The target was DBH-like monooxygenase protein 1 isoform X1 from Mercenaria mercenaria, possibly a single domain of it: MIRLVLGSFLIISHIYDVEPAPTENYPYSEALASKYMLYWKYNATHITFETHVQALGYTGFGISANGSMFPGDVIIGYVSHHQGYLTDFHTTAHAPPTVDSSQDWTLISFSEDNGSTVLKFSRALHPNDSDDYPIHAGVTHVIWSYSTTDPKSPTDMIYHDATRGSKDIILLTKDPVAVGK

The starting design was a 65-residue minibinder: MSYFFRMRMEIDGKEVTIELLTDSDDPEEISRQLRQVMEEYLAKNPDVNAEEAMRQLNLVLAFMQ

Co-folded model of the target and the binder:
Amino acid sequence: MIRLVLGSFLIISHIYDVEPAPTENYPYSEALASKYMLYWKYNATHITFETHVQALGYTGFGISANGSMFPGDVIIGYVSHHQGYLTDFHTTAHAPPTVDSSQDWTLISFSEDNGSTVLKFSRALHPNDSDDYPIHAGVTHVIWSYSTTDPKSPTDMIYHDATRGSKDIILLTKDPVAVGK
Amino acid sequence: MSYFFRMRMEIDGKEVTIELLTDSDDPEEISRQLRQVMEEYLAKNPDVNAEEAMRQLNLVLAFMQ
Repeated sequence: MIRLVLGSFLIISHIYDVEPAPTENYPYSEALASKYMLYWKYNATHITFETHVQALGYTGFGISANGSMFPGDVIIGYVSHHQGYLTDFHTTAHAPPTVDSSQDWTLISFSEDNGSTVLKFSRALHPNDSDDYPIHAGVTHVIWSYSTTDPKSPTDMIYHDATRGSKDIILLTKDPVAVGK
Repeated sequence: MSYFFRMRMEIDGKEVTIELLTDSDDPEEISRQLRQVMEEYLAKNPDVNAEEAMRQLNLVLAFMQ
């Protein structure tokens, strides 16, 4: 690992770090899999995630009610032709939500670099009037997935590339201080 | 028991949302129903890039497997 120290071109030429540096200095991180690093930070209302996956296909990330792929609140993101894409996929085991959820995932930035896909995205910790999946202090059931090829044929990705799993993670060590009503 | 699914995506700057309420718990039947809902949406919204919408749908369906 070399953090680039300007002033010597010889140092620059030698070590390819397979994992690119995070885009900011995150206080929290966790390896979800050998090729999948998660970084995050949060404030009173929102959590920001940054995923680094050592593959160029899609990246899946989500919050599960019980550790299974359903029910939960999931994103699938990918980078193609210098553009980033994020699909929000929400599931519940009951009647449809009564209002538009404040659980919208927002894509903040994206890149592909040295064989890795980097996505930065955020969501609210607690929807005010939703049956979505709030994030509390303590264990959160995180689900993840990635593929190694560009999303050009879902059939091919299913058979050969996709890796998936779950991990119980403490995303918030304490609930943020309430701002008010 | 009913299951609710919502997909939200952005295609060429336009927000696309499809929703499904189903009594099925069979992944293949749910996938068929989601495809049908997307196809109906695209028929009503011909200005949406159908190839990109179906690509993103197929990624969700692959993720569900």

The site lay mostly on the target's strands. The binder's first strand paired through backbone hydrogen bonds with target D88, H90 and T92, while its second helix covered a largely hydrophobic surface including target Y58, I76, Y78 and F89. All structures and binding changes here were computed, not observed. Each candidate was built on and compared with the best design so far, called the reference.

The F4Y/V60F mutant was expected to bind less avidly than the starting design. On the strand, Y4 kept its backbone pairing but lost target P97. On the helix, F60 still touched target F89 but no longer T87. Binder F5 and M64 also lost F89, suggesting that the bulkier ring crowded its neighbours.

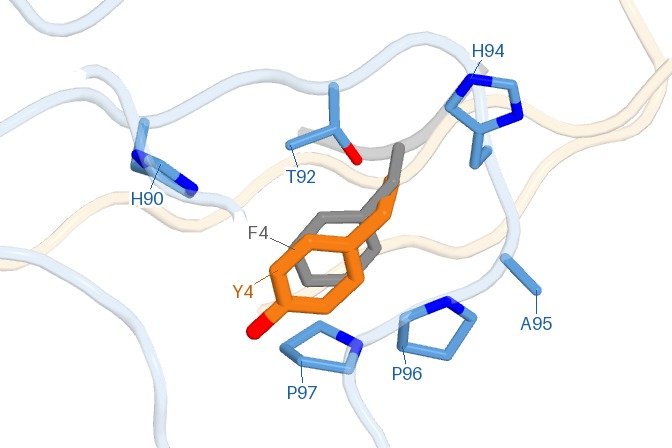
F4Y near target T92, P96 and P97, with the old side chain gray, the new one orange and target residues blue. Only one of the repeated predictions is pictured each time, with dashes for its possible hydrogen bonds; only those that persist from model to model count as bonds in the text.

S2T with F5H pushed predicted binding upward, and this candidate became the reference. T2 kept the backbone bond to target H94. On the strand, H5 packed against target F89 and T91 as phenylalanine had, and added a hydrogen bond to T91. A polar ring plausibly suited that partly polar spot, although S2T may have contributed.

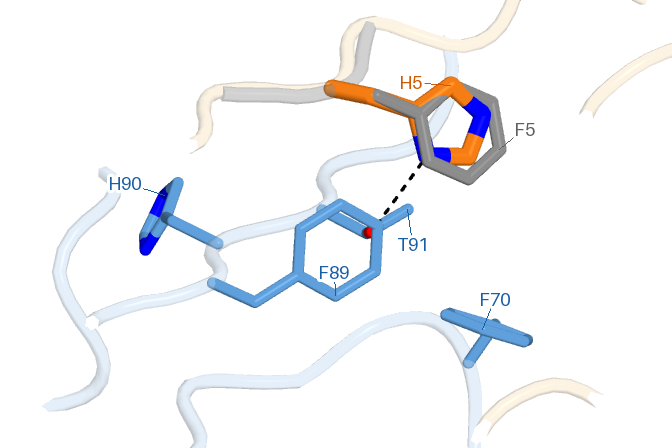
F5H beside target F89 and T91.

A62K with Q65H was likely a large setback. At the helix's end, K62 added packing against target Y58, and H65 made a backbone hydrogen bond to target R164, which Q65 had only grazed. However, the binder shifted, and its N58 lost target M157. A long, positive lysine may have fitted poorly so near R164.

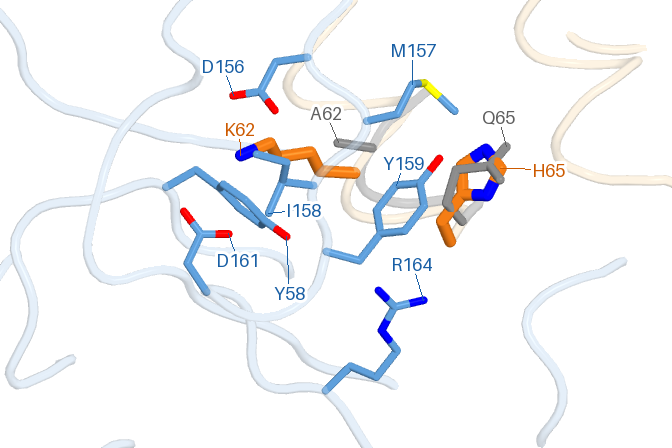
A62K and Q65H near target Y58, M157 and R164.

R6E with F63L likely made the binder much looser, and no reliable binding arrangement emerged. R6 had paired with target H90, while the helix's F63 had filled a pocket formed by target G60, M69, V74, I76, I143 and S145. Leucine may have been too small for it.

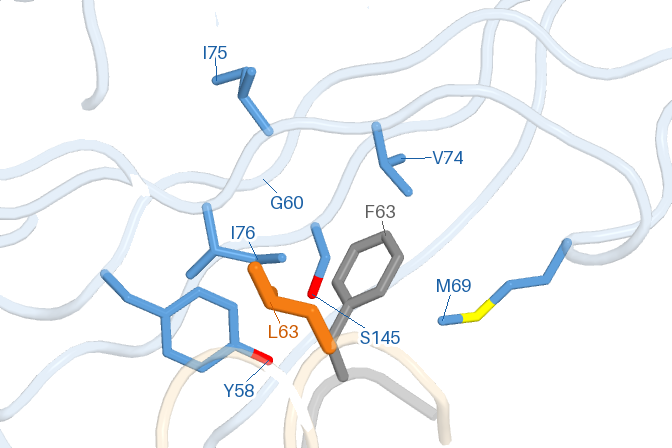
F63L, overlaid on the reference pose, among target G60, M69, V74 and I76.

The R8M/F63S mutant was expected to bind far less avidly, again without a dependable placement. Methionine could not replace the salt bridge from the strand's R8 to target D104, and a small, polar serine would presumably have left the F63 pocket empty.

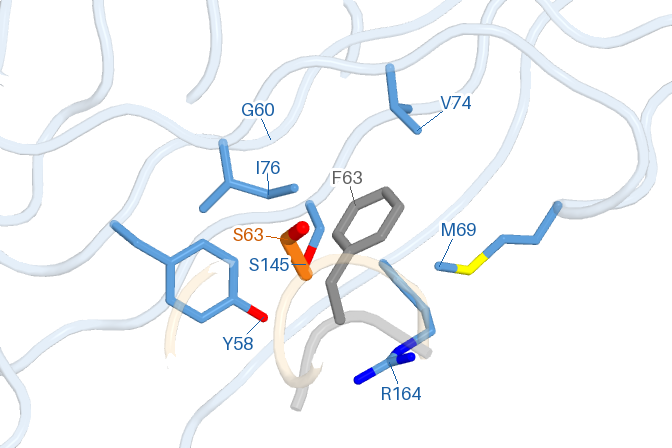
F63S, overlaid on the reference pose, among target M69, V74, I76 and S145.

M7L with L61N raised predicted binding, and both were carried forward. L7 packed on target F89 just as methionine had, and helix position 61 made no lasting target contact either way. Elsewhere, binder E51 gained target P154 and binder L34 lost F89. These contacts did not clearly explain the gain.

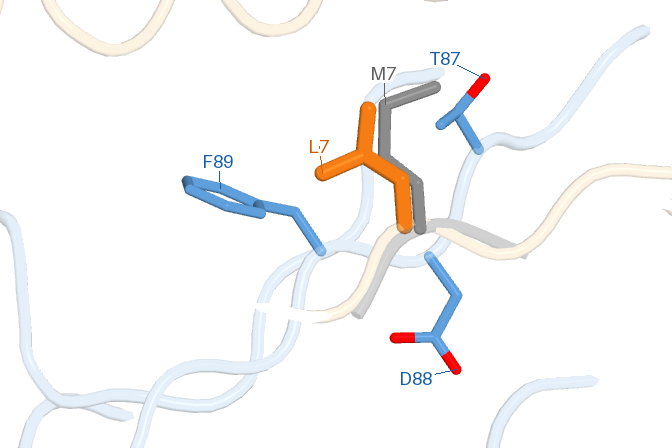
M7L beside target T87, D88 and F89.

R6Y with F63L was likely a large setback. Y6 preserved both the pairing and the packing with target H90. L63 kept target M69 and I76 but lost G60, V74, I143 and S145. This supported the idea that leucine underfilled the pocket.

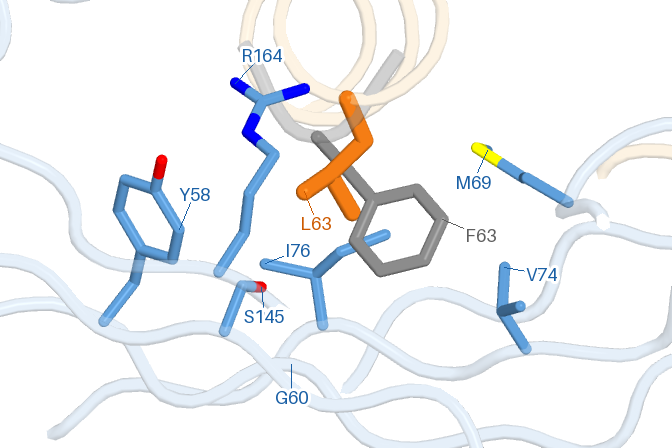
F63L among target G60, M69, V74, I76 and S145.

F4L with R8L likely made the binder much looser. The strand left target T92 and D88 and paired instead with target D161, A162 and R164, with L8 against W144 and T163. Losing the ring that lay on target P96 and P97, the arginine's charge, or both may have undermined the original arrangement.

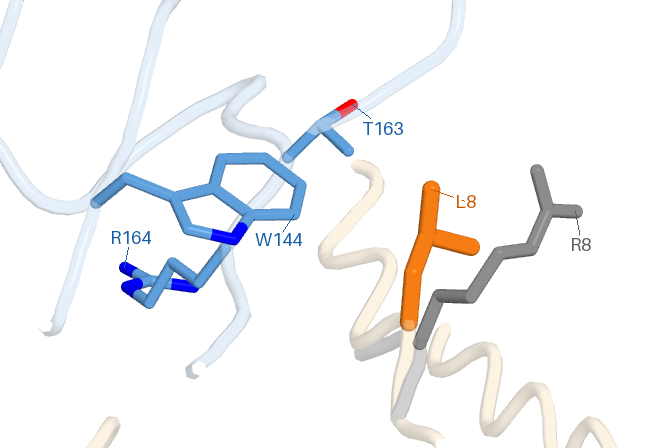
R8L near target W144, T163 and R164, with the old binder overlaid on the new pose.

The L7K/R8E mutant was expected to bind far less avidly, and it could not be placed with confidence. Lysine put a charge where leucine had packed on target F89, while glutamate brought a negative charge near target D88 and D104. Either mismatch could have been responsible.

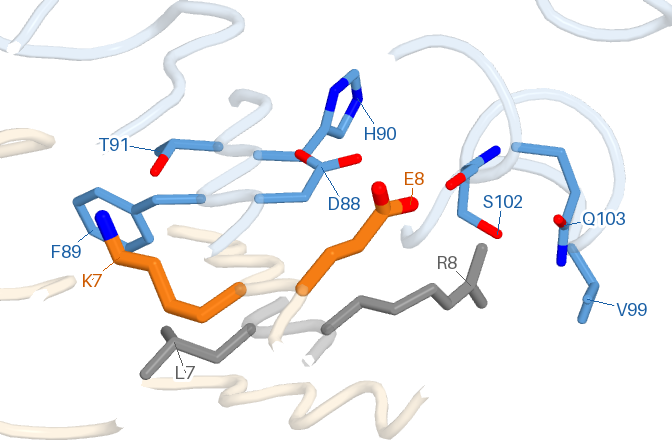
L7K and R8E, overlaid on the reference pose, near target D88 and F89.

R6E with R8Y pushed predicted binding downward, though both backbone pairings survived. E6 traded packing on target H90 for a hydrogen bond to target S101. Y8 packed on target D88 and Q103 and hydrogen-bonded to the latter. The new contacts may not have made up for removing positive charges beside an acidic patch.

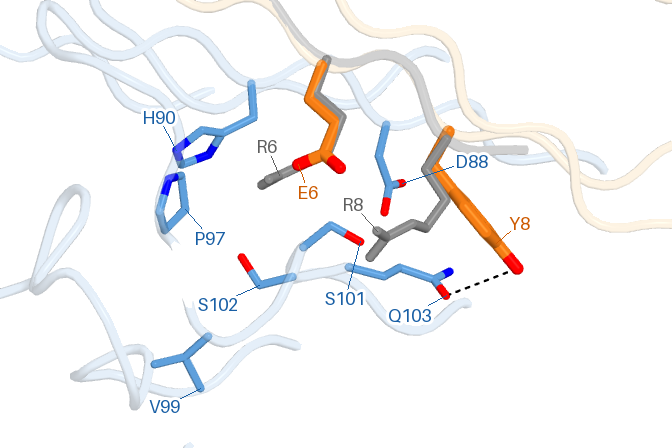
R6E and R8Y near target D88, H90, S101 and Q103.

N58I with F63Y was likely a large setback, yielding no trustworthy pose. On the helix, N58 had touched target M157. Tyrosine kept the ring at 63 but added a hydroxyl that the mostly nonpolar pocket may not have accommodated, though N58I could have shared the blame.

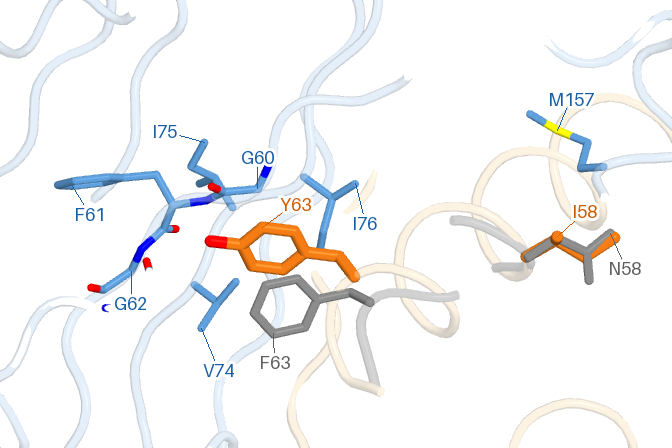
N58I and F63Y, overlaid on the reference pose, near target V74, I76, I143 and M157.

E28R with E39R likely made the binder tighter, and this candidate became the reference. Both positions lay in the first helix, with no stable target contact before or after. The charge reversals may have complemented the target's acidic residues at a distance, but no contact explained the result.

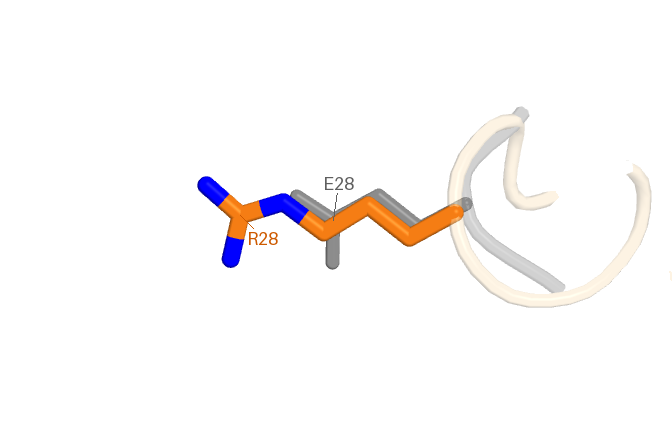
E28R, with no target residue close enough to be drawn.

The N45H/L59M mutant was expected to bind about as well as the reference, which stayed. Loop position 45 remained off the interface. On the helix, M59 covered the same target residues as leucine: Y58, I76, Y78 and Y159. Binder R8 gained a salt bridge to target D88, while binder R55 lost Y78.

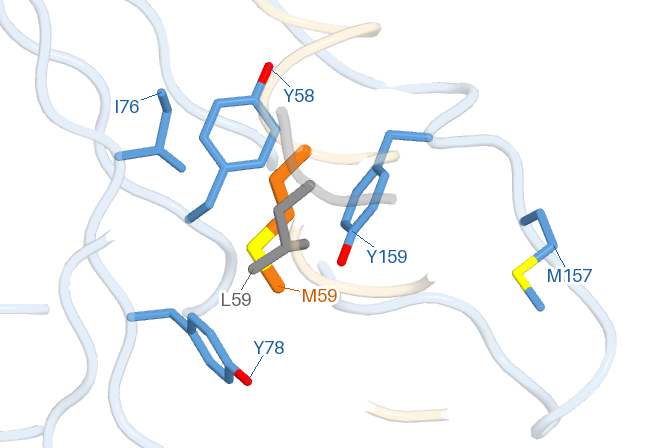
L59M among target Y58, I76, Y78 and Y159.

D23E with L59M lowered predicted binding. M59 again matched leucine's contacts, and loop position 23 had no persistent contact in either form. The difference from the previous candidate pointed to D23E, or to the absence of N45H, for reasons the contacts did not reveal.

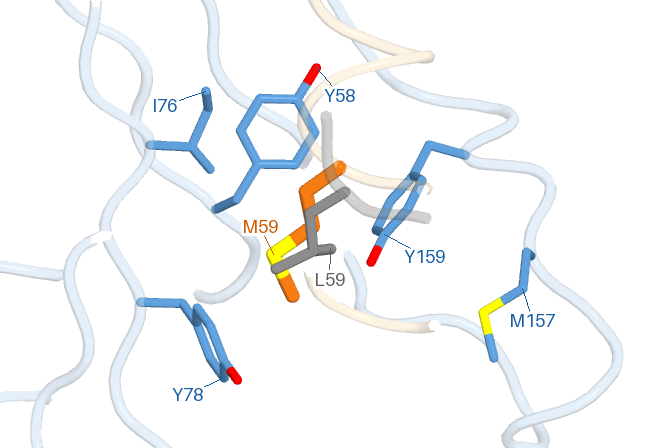
L59M beside target Y58, I76, Y78 and M157.

L21E with S24A was likely an improvement, and both were kept. L21, on the second strand, had only brushed target P96, and neither E21 nor the loop's A24 held a target contact. However, binder Y3 gained target P71 and T91, and binder F4 gained target H94, so the first strand may have seated more snugly.

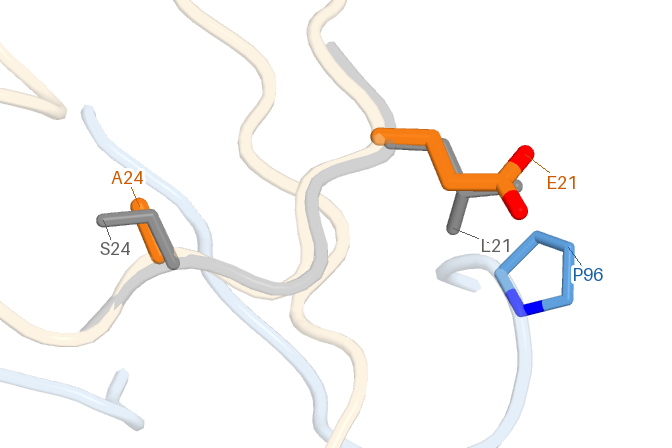
L21E and S24A, with target P96.

N58L with L59I likely left the binder neither tighter nor looser, and the reference stood. L58 exchanged a hydrogen bond to the backbone of target P154 for packing along target P151 to P154. I59 kept target Y58, Y78 and P151 and gained D150, but lost I76 and Y159. The gains and losses may have cancelled.

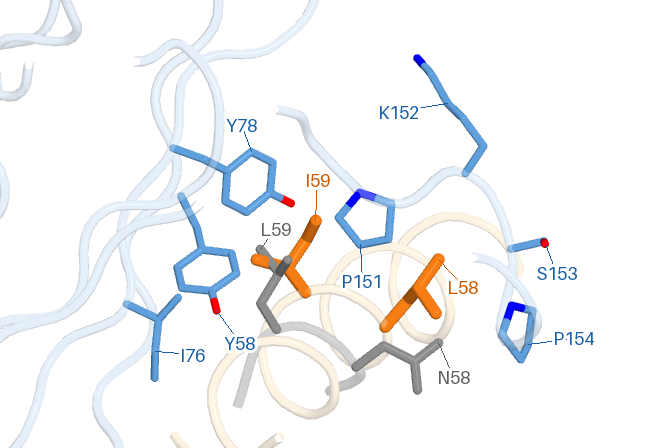
N58L and L59I near target Y58, Y78, P151 and P154.

The best design carried S2T, F5H, M7L, L21E, S24A, E28R, E39R and L61N, and was predicted to bind far better than the start, with a confidently modelled interface: MTYFHRLRMEIDGKEVTIELETDADDPREISRQLRQVMREYLAKNPDVNAEEAMRQLNLVNAFMQ

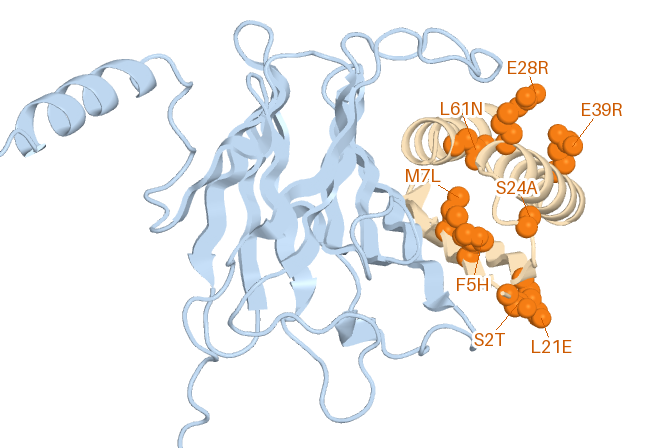
The final complex, with the target pale blue, the binder pale orange and side chains that differ from the start as orange spheres.

Because mutations came in pairs, the preference at any single position remained an inference. The predictions favored a binder strand paired along target D88 to H94, with phenylalanine at 4 on the target's prolines, histidine at 5 bonding to target T91, leucine at 7 on target F89, and arginines at 6 and 8, the latter reaching target D104. On the helix, they favored phenylalanine at 63 in the pocket around target V74 and I76, an aliphatic residue at 59 against target Y58 and Y78, and small residues at 60 and 62, with the backbone of the binder's end bonded to target R164. Away from the interface, the arginine pair at 28 and 39 was also favored. The changes to avoid were replacing F63 or R8, placing a charge at 7, and adding bulk at 60 or 62, since every candidate that did so lost predicted binding.